Side-chain swaps in a minibinder for a Streptomyces ParB/Sulfiredoxin domain protein

The starting design is a 63-residue minibinder that lays two helices against its target, a ParB/Sulfiredoxin domain-containing protein from Streptomyces.

Target: MKYRGEMPTSCINDQQIRPTEYRKWRHAVRYFEQRDKDRRKVEELKVSIAERGLQVPIILGVSDRYPDVYVADGHHRAVALMQLGVLTFPFHWYWITSFGGVRMEREPFPFHLL

Starting binder: GPSAKEMAEIEARLLELKIQKSANIYGIKKSDGGEVAAYKARLKEVKKEIRELKKLAPEFDYN

In silico complex, binder last:
Amino acid sequence: MKYRGEMPTSCINDQQIRPTEYRKWRHAVRYFEQRDKDRRKVEELKVSIAERGLQVPIILGVSDRYPDVYVADGHHRAVALMQLGVLTFPFHWYWITSFGGVRMEREPFPFHLL
Amino acid sequence: GPSAKEMAEIEARLLELKIQKSANIYGIKKSDGGEVAAYKARLKEVKKEIRELKKLAPEFDYN
């Protein structure tokens, strides 16, 4: 599998691996804390990750247009990882072109963008 | 209902659409006013297709 990797959880921040549906990571955390369903989901993920590691990788988008890396899927997983303080996490990634085009690549993740 | 092969194809397409959905949301967030309408139109199309596929495979949790 060519689209997979592992990286430091510390890369999940507002300058490197950014949230998508939230302005900043603190807004995602606050949103989840305010809603029982989301709070329970994060807590369940923390238990699962502590016992078995992250079973569903974080999916990253790498924006061709705005040379940014962002979470395409896995905001709850990302918050759980950060709160547990795990050192690394598994991810998959995709190149994202203009207007939401998705390009499948078989090359290494562009770590120089972090 | 759909065969096992068809269900796998639906699941793969839904994953692709989820990635497209996030890409267009990010595009709205980052673009200026000139491109926002194009990202919003694309997002609407993606959301519509997600809704149609959920009718075929309601067991997939998409919220």

Along the binder's first helix, K18 pairs with target D73, I19 rests on target I59, Y94 and V102, and S22 meets target A72. Further on, binder Y26 and K30 engage target D68, while K29 hydrogen-bonds to the target backbone. The second helix covers target F99.

All structures and binding outcomes here are computed, not measured. Each variant swaps binder residues in the parent, the best design so far.

1. Problem: What is the expected effect of S to I at position 31? Solution: Binding is likely comparable to the parent's. This loop residue goes from grazing target Y66 to grazing target R65, giving isoleucine little to bury. In a tie, the parent stays.

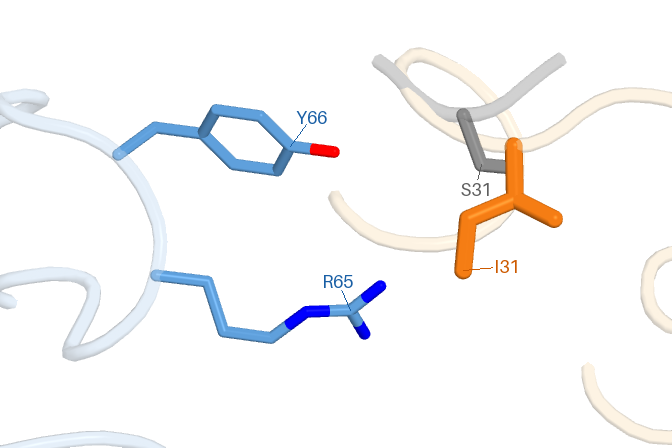
S to I at position 31 near target R65 and Y66, with the old side chain gray, the new orange and target residues blue. The close-ups each come from a single predicted structure, whose polar contacts are dashed; a bond that most other predictions lack is treated as absent in the text.

2. Problem: Would A to I at position 23 and I to T at position 25 loosen the binder's hold? Solution: Yes, that is the prediction. Both first-helix sites keep their partners: target I96 and G100 for position 23, target T20 and E21 for 25. Crowding by isoleucine or threonine's smaller nonpolar surface could be responsible.

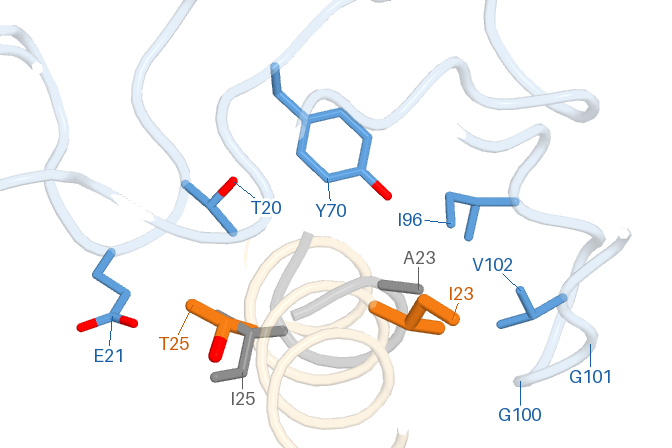
A to I at position 23 and I to T at position 25, near target T20, E21, I96 and G100.

3. Problem: Do N to L at position 24 and K to R at position 30 improve predicted affinity? Solution: No, it is about equal. Leucine settles onto target F99 and G100, which asparagine only skims, without evident benefit. Arginine preserves lysine's charge and its salt bridge to target D68.

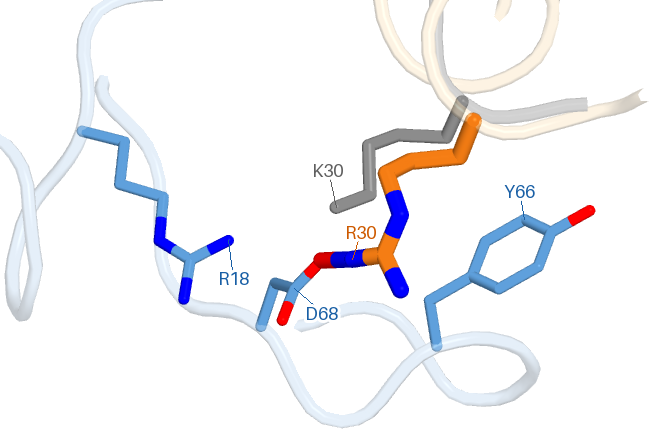
K to R at position 30, near target R18, Y66 and D68.

4. Problem: How should I to L at position 25 and R to A at position 42 affect binding? Solution: Little change is predicted. Leucine keeps target E21 but leaves target T20. On the second helix, position 42 hardly reaches target F99 either way.

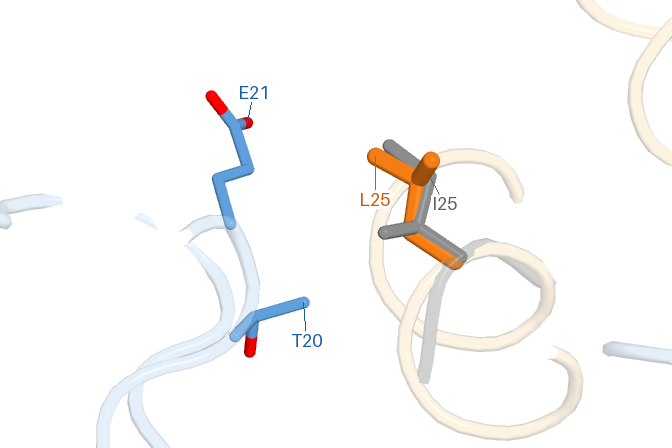
I to L at position 25, near target T20 and E21.

5. Problem: Would Y to P at position 26 compromise the hold? Solution: Yes, the modelled hold weakens. Proline still touches target Y70 but forfeits tyrosine's hydrogen bond and packing with target D68. Lacking a backbone NH, it may also strain the first helix.

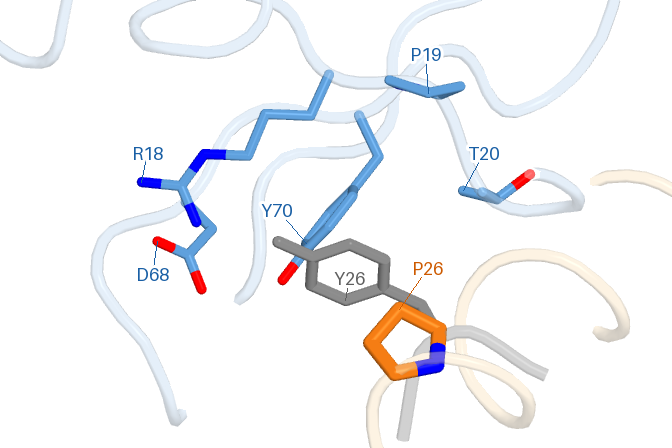
Y to P at position 26, near target D68 and Y70.

6. Problem: Do S to V at position 22 and N to V at position 24 raise predicted affinity? Solution: No, it stays about level. Binder V22 keeps target A72 and adds target T20, while binder V24 leans on target F99. The pose shifts, and packing lost elsewhere may offset these gains.

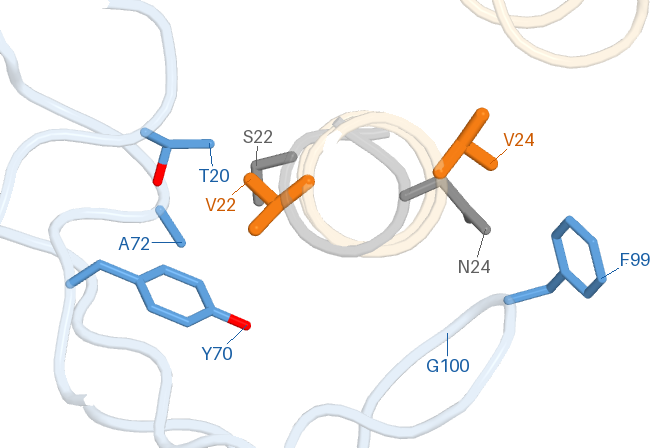
S to V at position 22 and N to V at position 24, near target T20, A72 and F99.

7. Problem: What is expected from R to F at position 42? Solution: Binding likely matches the parent's. Like arginine, the new ring only brushes target F99, apparently too lightly for useful aromatic stacking.

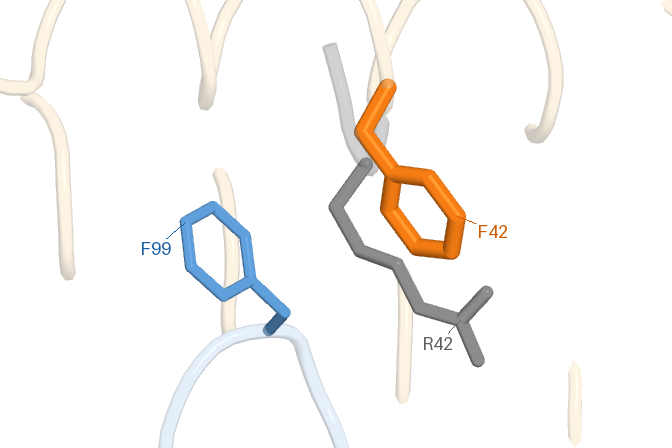
R to F at position 42, near target F99.

8. Problem: Would I to W at position 19 weaken the hold? Solution: Yes, the predicted loss is large. Isoleucine nestles against target I59, Y94 and V102, a hydrophobic patch on the strands. Tryptophan may be too bulky, but this variant cannot be placed reliably, so its contacts are unknown.

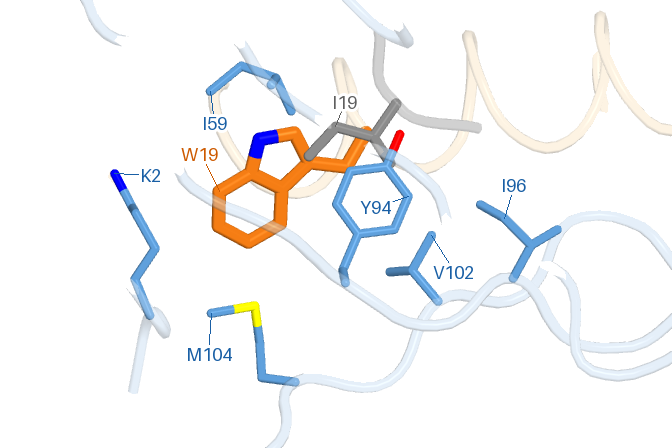
I to W at position 19, near target I59, Y94 and V102.

9. Problem: Do I to W at position 19 and Y to L at position 26 together improve predicted affinity? Solution: No, it is poorer. Here tryptophan does occupy isoleucine's patch. Leucine touches target Y70 and I96 but cannot hydrogen-bond to target D68. Either swap could contribute.

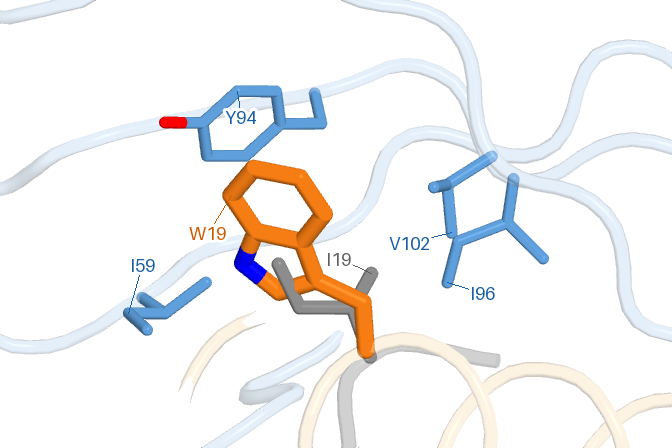
I to W at position 19, near target I59, Y94, I96 and V102.

10. Problem: What is the expected outcome of Y to H at position 26? Solution: Predicted binding improves, and this variant becomes the parent. Histidine retains the hydrogen bond to target D68 and contact with target Y70, while trading packing on target D68 for target Y66. A smaller polar ring may fit this spot better.

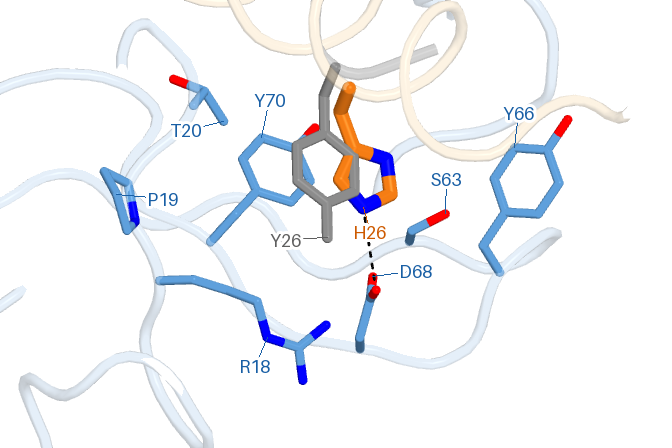
Y to H at position 26, near target Y66, D68 and Y70.

11. Problem: Would K to Q at position 18 and D to W at position 61 compromise the hold? Solution: Unlikely; it is predicted to tighten, and both swaps carry forward. Glutamine gives up the salt bridge to target D73 but lies against it, hydrogen-bonding to target E21 and the backbone of target A72. In the binder's tail, tryptophan loses a salt bridge to target K37 and finds no lasting partner. Neither swap is tested alone.

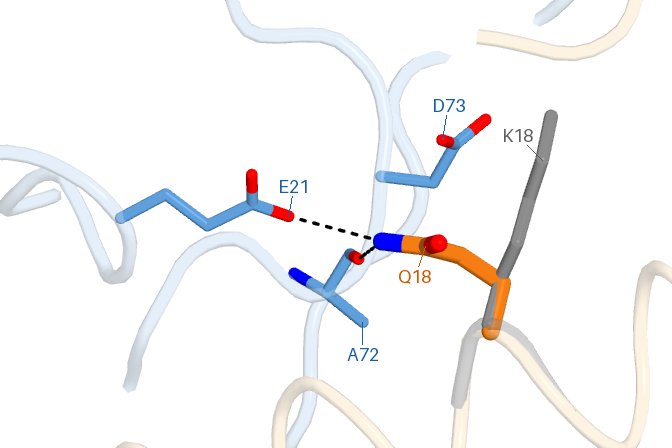
K to Q at position 18, near target E21, A72 and D73.

12. Problem: Do S to E at position 22 and Y to W at position 39 raise predicted affinity? Solution: No, it falls sharply. Glutamate hydrogen-bonds to target T20 but brings a probably repulsive charge beside target E21, which loses its bond to binder Q18. On the second helix, tryptophan exchanges a hydrogen bond to target Y66 and packing with target F99 for contact with target S98.

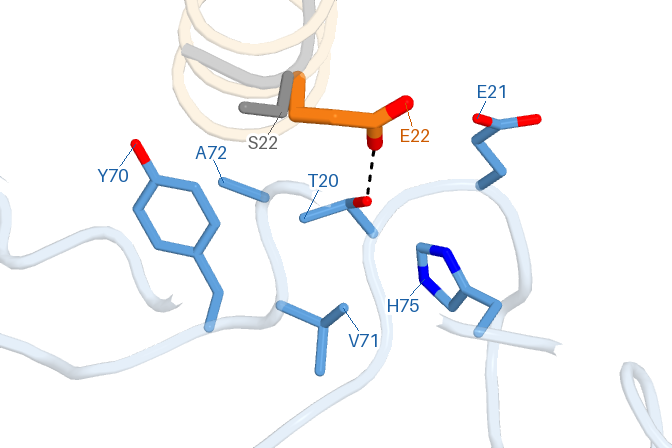
S to E at position 22, near target T20, E21 and A72.

13. Problem: How should S to G at position 22 and K to H at position 29 affect binding? Solution: It is predicted to be far weaker. Glycine nearly abandons serine's contacts with target T20, Y70 and A72. Histidine loses lysine's hydrogen bonds to the backbone of target P19, T20 and Y22, probably for lack of reach. Both losses may matter.

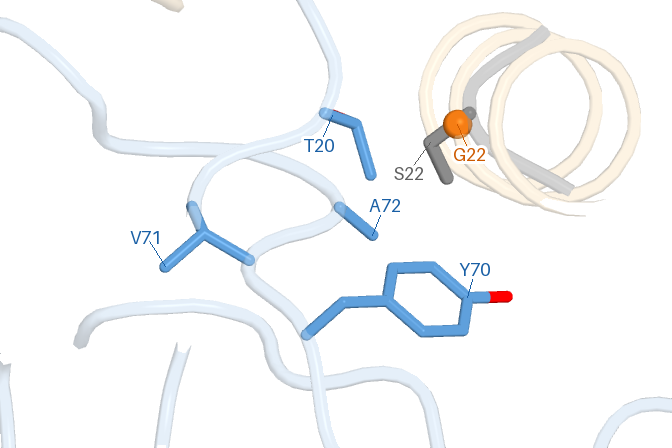
S to G at position 22, near target T20, Y70 and A72.

14. Problem: Would I to V at position 19 loosen the hold? Solution: Unlikely; the modelled hold is about the same. Valine, also branched and nonpolar, maintains the parent's contact with target Y94, so the extra carbon seems dispensable.

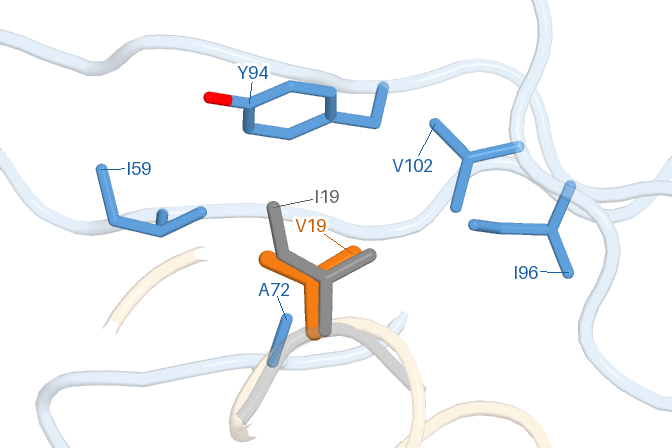
I to V at position 19, near target I59, Y94 and V102.

15. Problem: Do E to W at position 35 and Y to E at position 62 improve predicted affinity? Solution: No, it is roughly unchanged. On the second helix, tryptophan replaces a salt bridge to target R65 with packing against target R65 and F99, perhaps an even trade. Tail position 62 only skims target K41 with either residue.

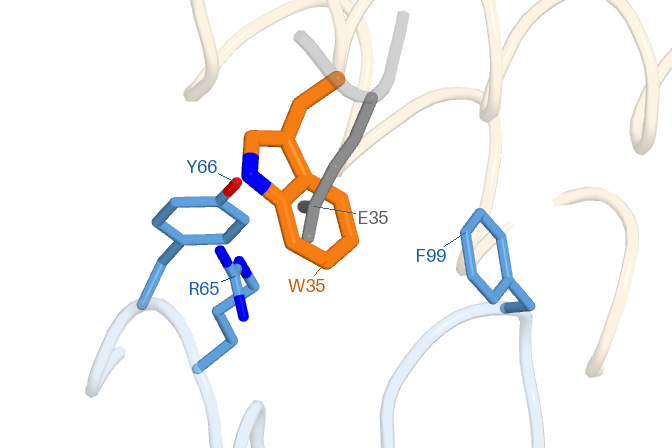
E to W at position 35, near target R65 and F99.

16. Problem: What is expected from K to R at position 30 alone? Solution: Binding is likely comparable. Both side chains lie on target Y66, pair with target D68 and sit near the like charge of target R18, so either seems to serve.

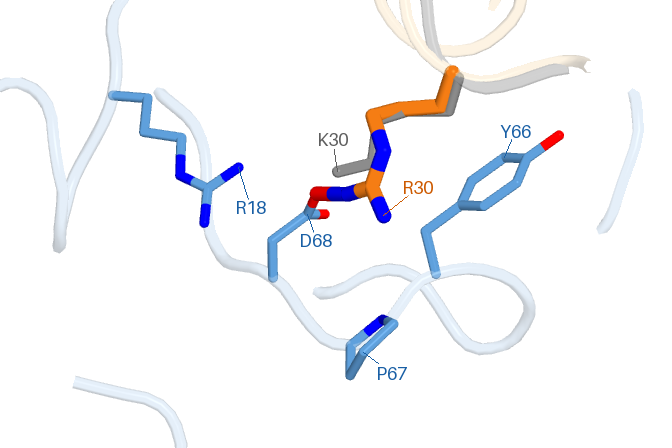
K to R at position 30, near target R18, Y66 and D68.

17. Problem: Would W to D at position 61 and Y to V at position 62 weaken the hold? Solution: Unlikely; the predicted hold tightens, making this the parent. The restored aspartate forms a salt bridge with target K41, which tyrosine only grazed, and valine rests on target D73. Binder N63 leaves target R77 and hydrogen-bonds to target Y22, D73 and G74. Together, the swaps appear to reseat the tail.

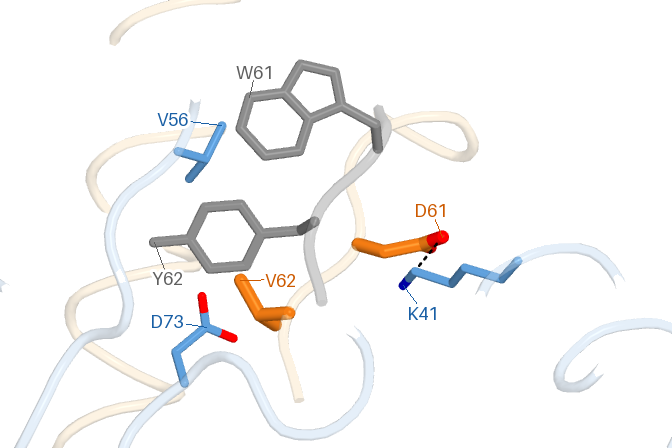
W to D at position 61 and Y to V at position 62, near target K41, V56 and D73.

18. Problem: Does S to I at position 22 give better predicted affinity? Solution: No, it is much poorer. Isoleucine keeps serine's partners and adds target E21, yet binder Q18 loses its bond to the backbone of target A72, and binder N63 releases target Y22 and G74. Since valine was tolerated in an earlier, shifted pose, isoleucine may simply exceed the room available in this one.

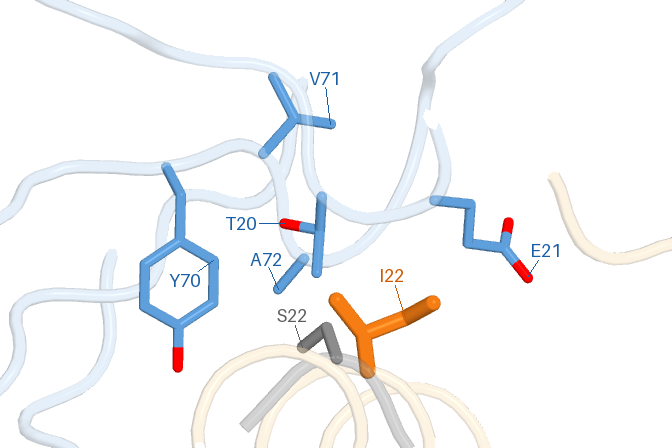
S to I at position 22, near target T20, E21, Y70 and A72.

The best design is variant 17, predicted to bind far better than the start. It carries K to Q at position 18, Y to H at position 26 and Y to V at position 62.

Final binder: GPSAKEMAEIEARLLELQIQKSANIHGIKKSDGGEVAAYKARLKEVKKEIRELKKLAPEFDVN

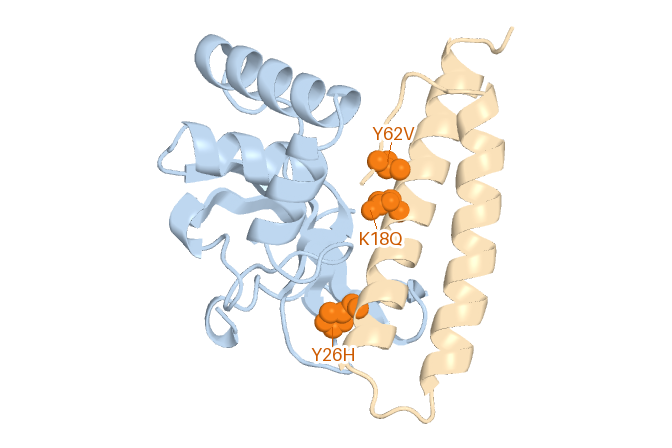
The final complex, with the target pale blue, the binder pale orange and side chains that differ from the start as orange spheres.

The predictions favor a closely fitted first helix on the binder. Position 19 suits a modest branched hydrophobe against target Y94, position 22 a small side chain like serine against target T20, Y70 and A72, and position 26 a polar ring, preferably histidine, bonded to target D68. The favored design also reaches the target backbone with Q18 and K29, keeps a positive charge at 30 and sets Y39 against target Y66 and F99. Its tail offers an acid at 61 to target K41 and a compact hydrophobe at 62 to target D73. The evidence for 18, 29, 39 and the tail comes only from paired swaps.

Swaps at binder positions 24, 31, 35 and 42 show little effect. The predictions argue against tryptophan at 19, isoleucine at 22 and proline at 26 and, less directly, against glutamate or glycine at 22.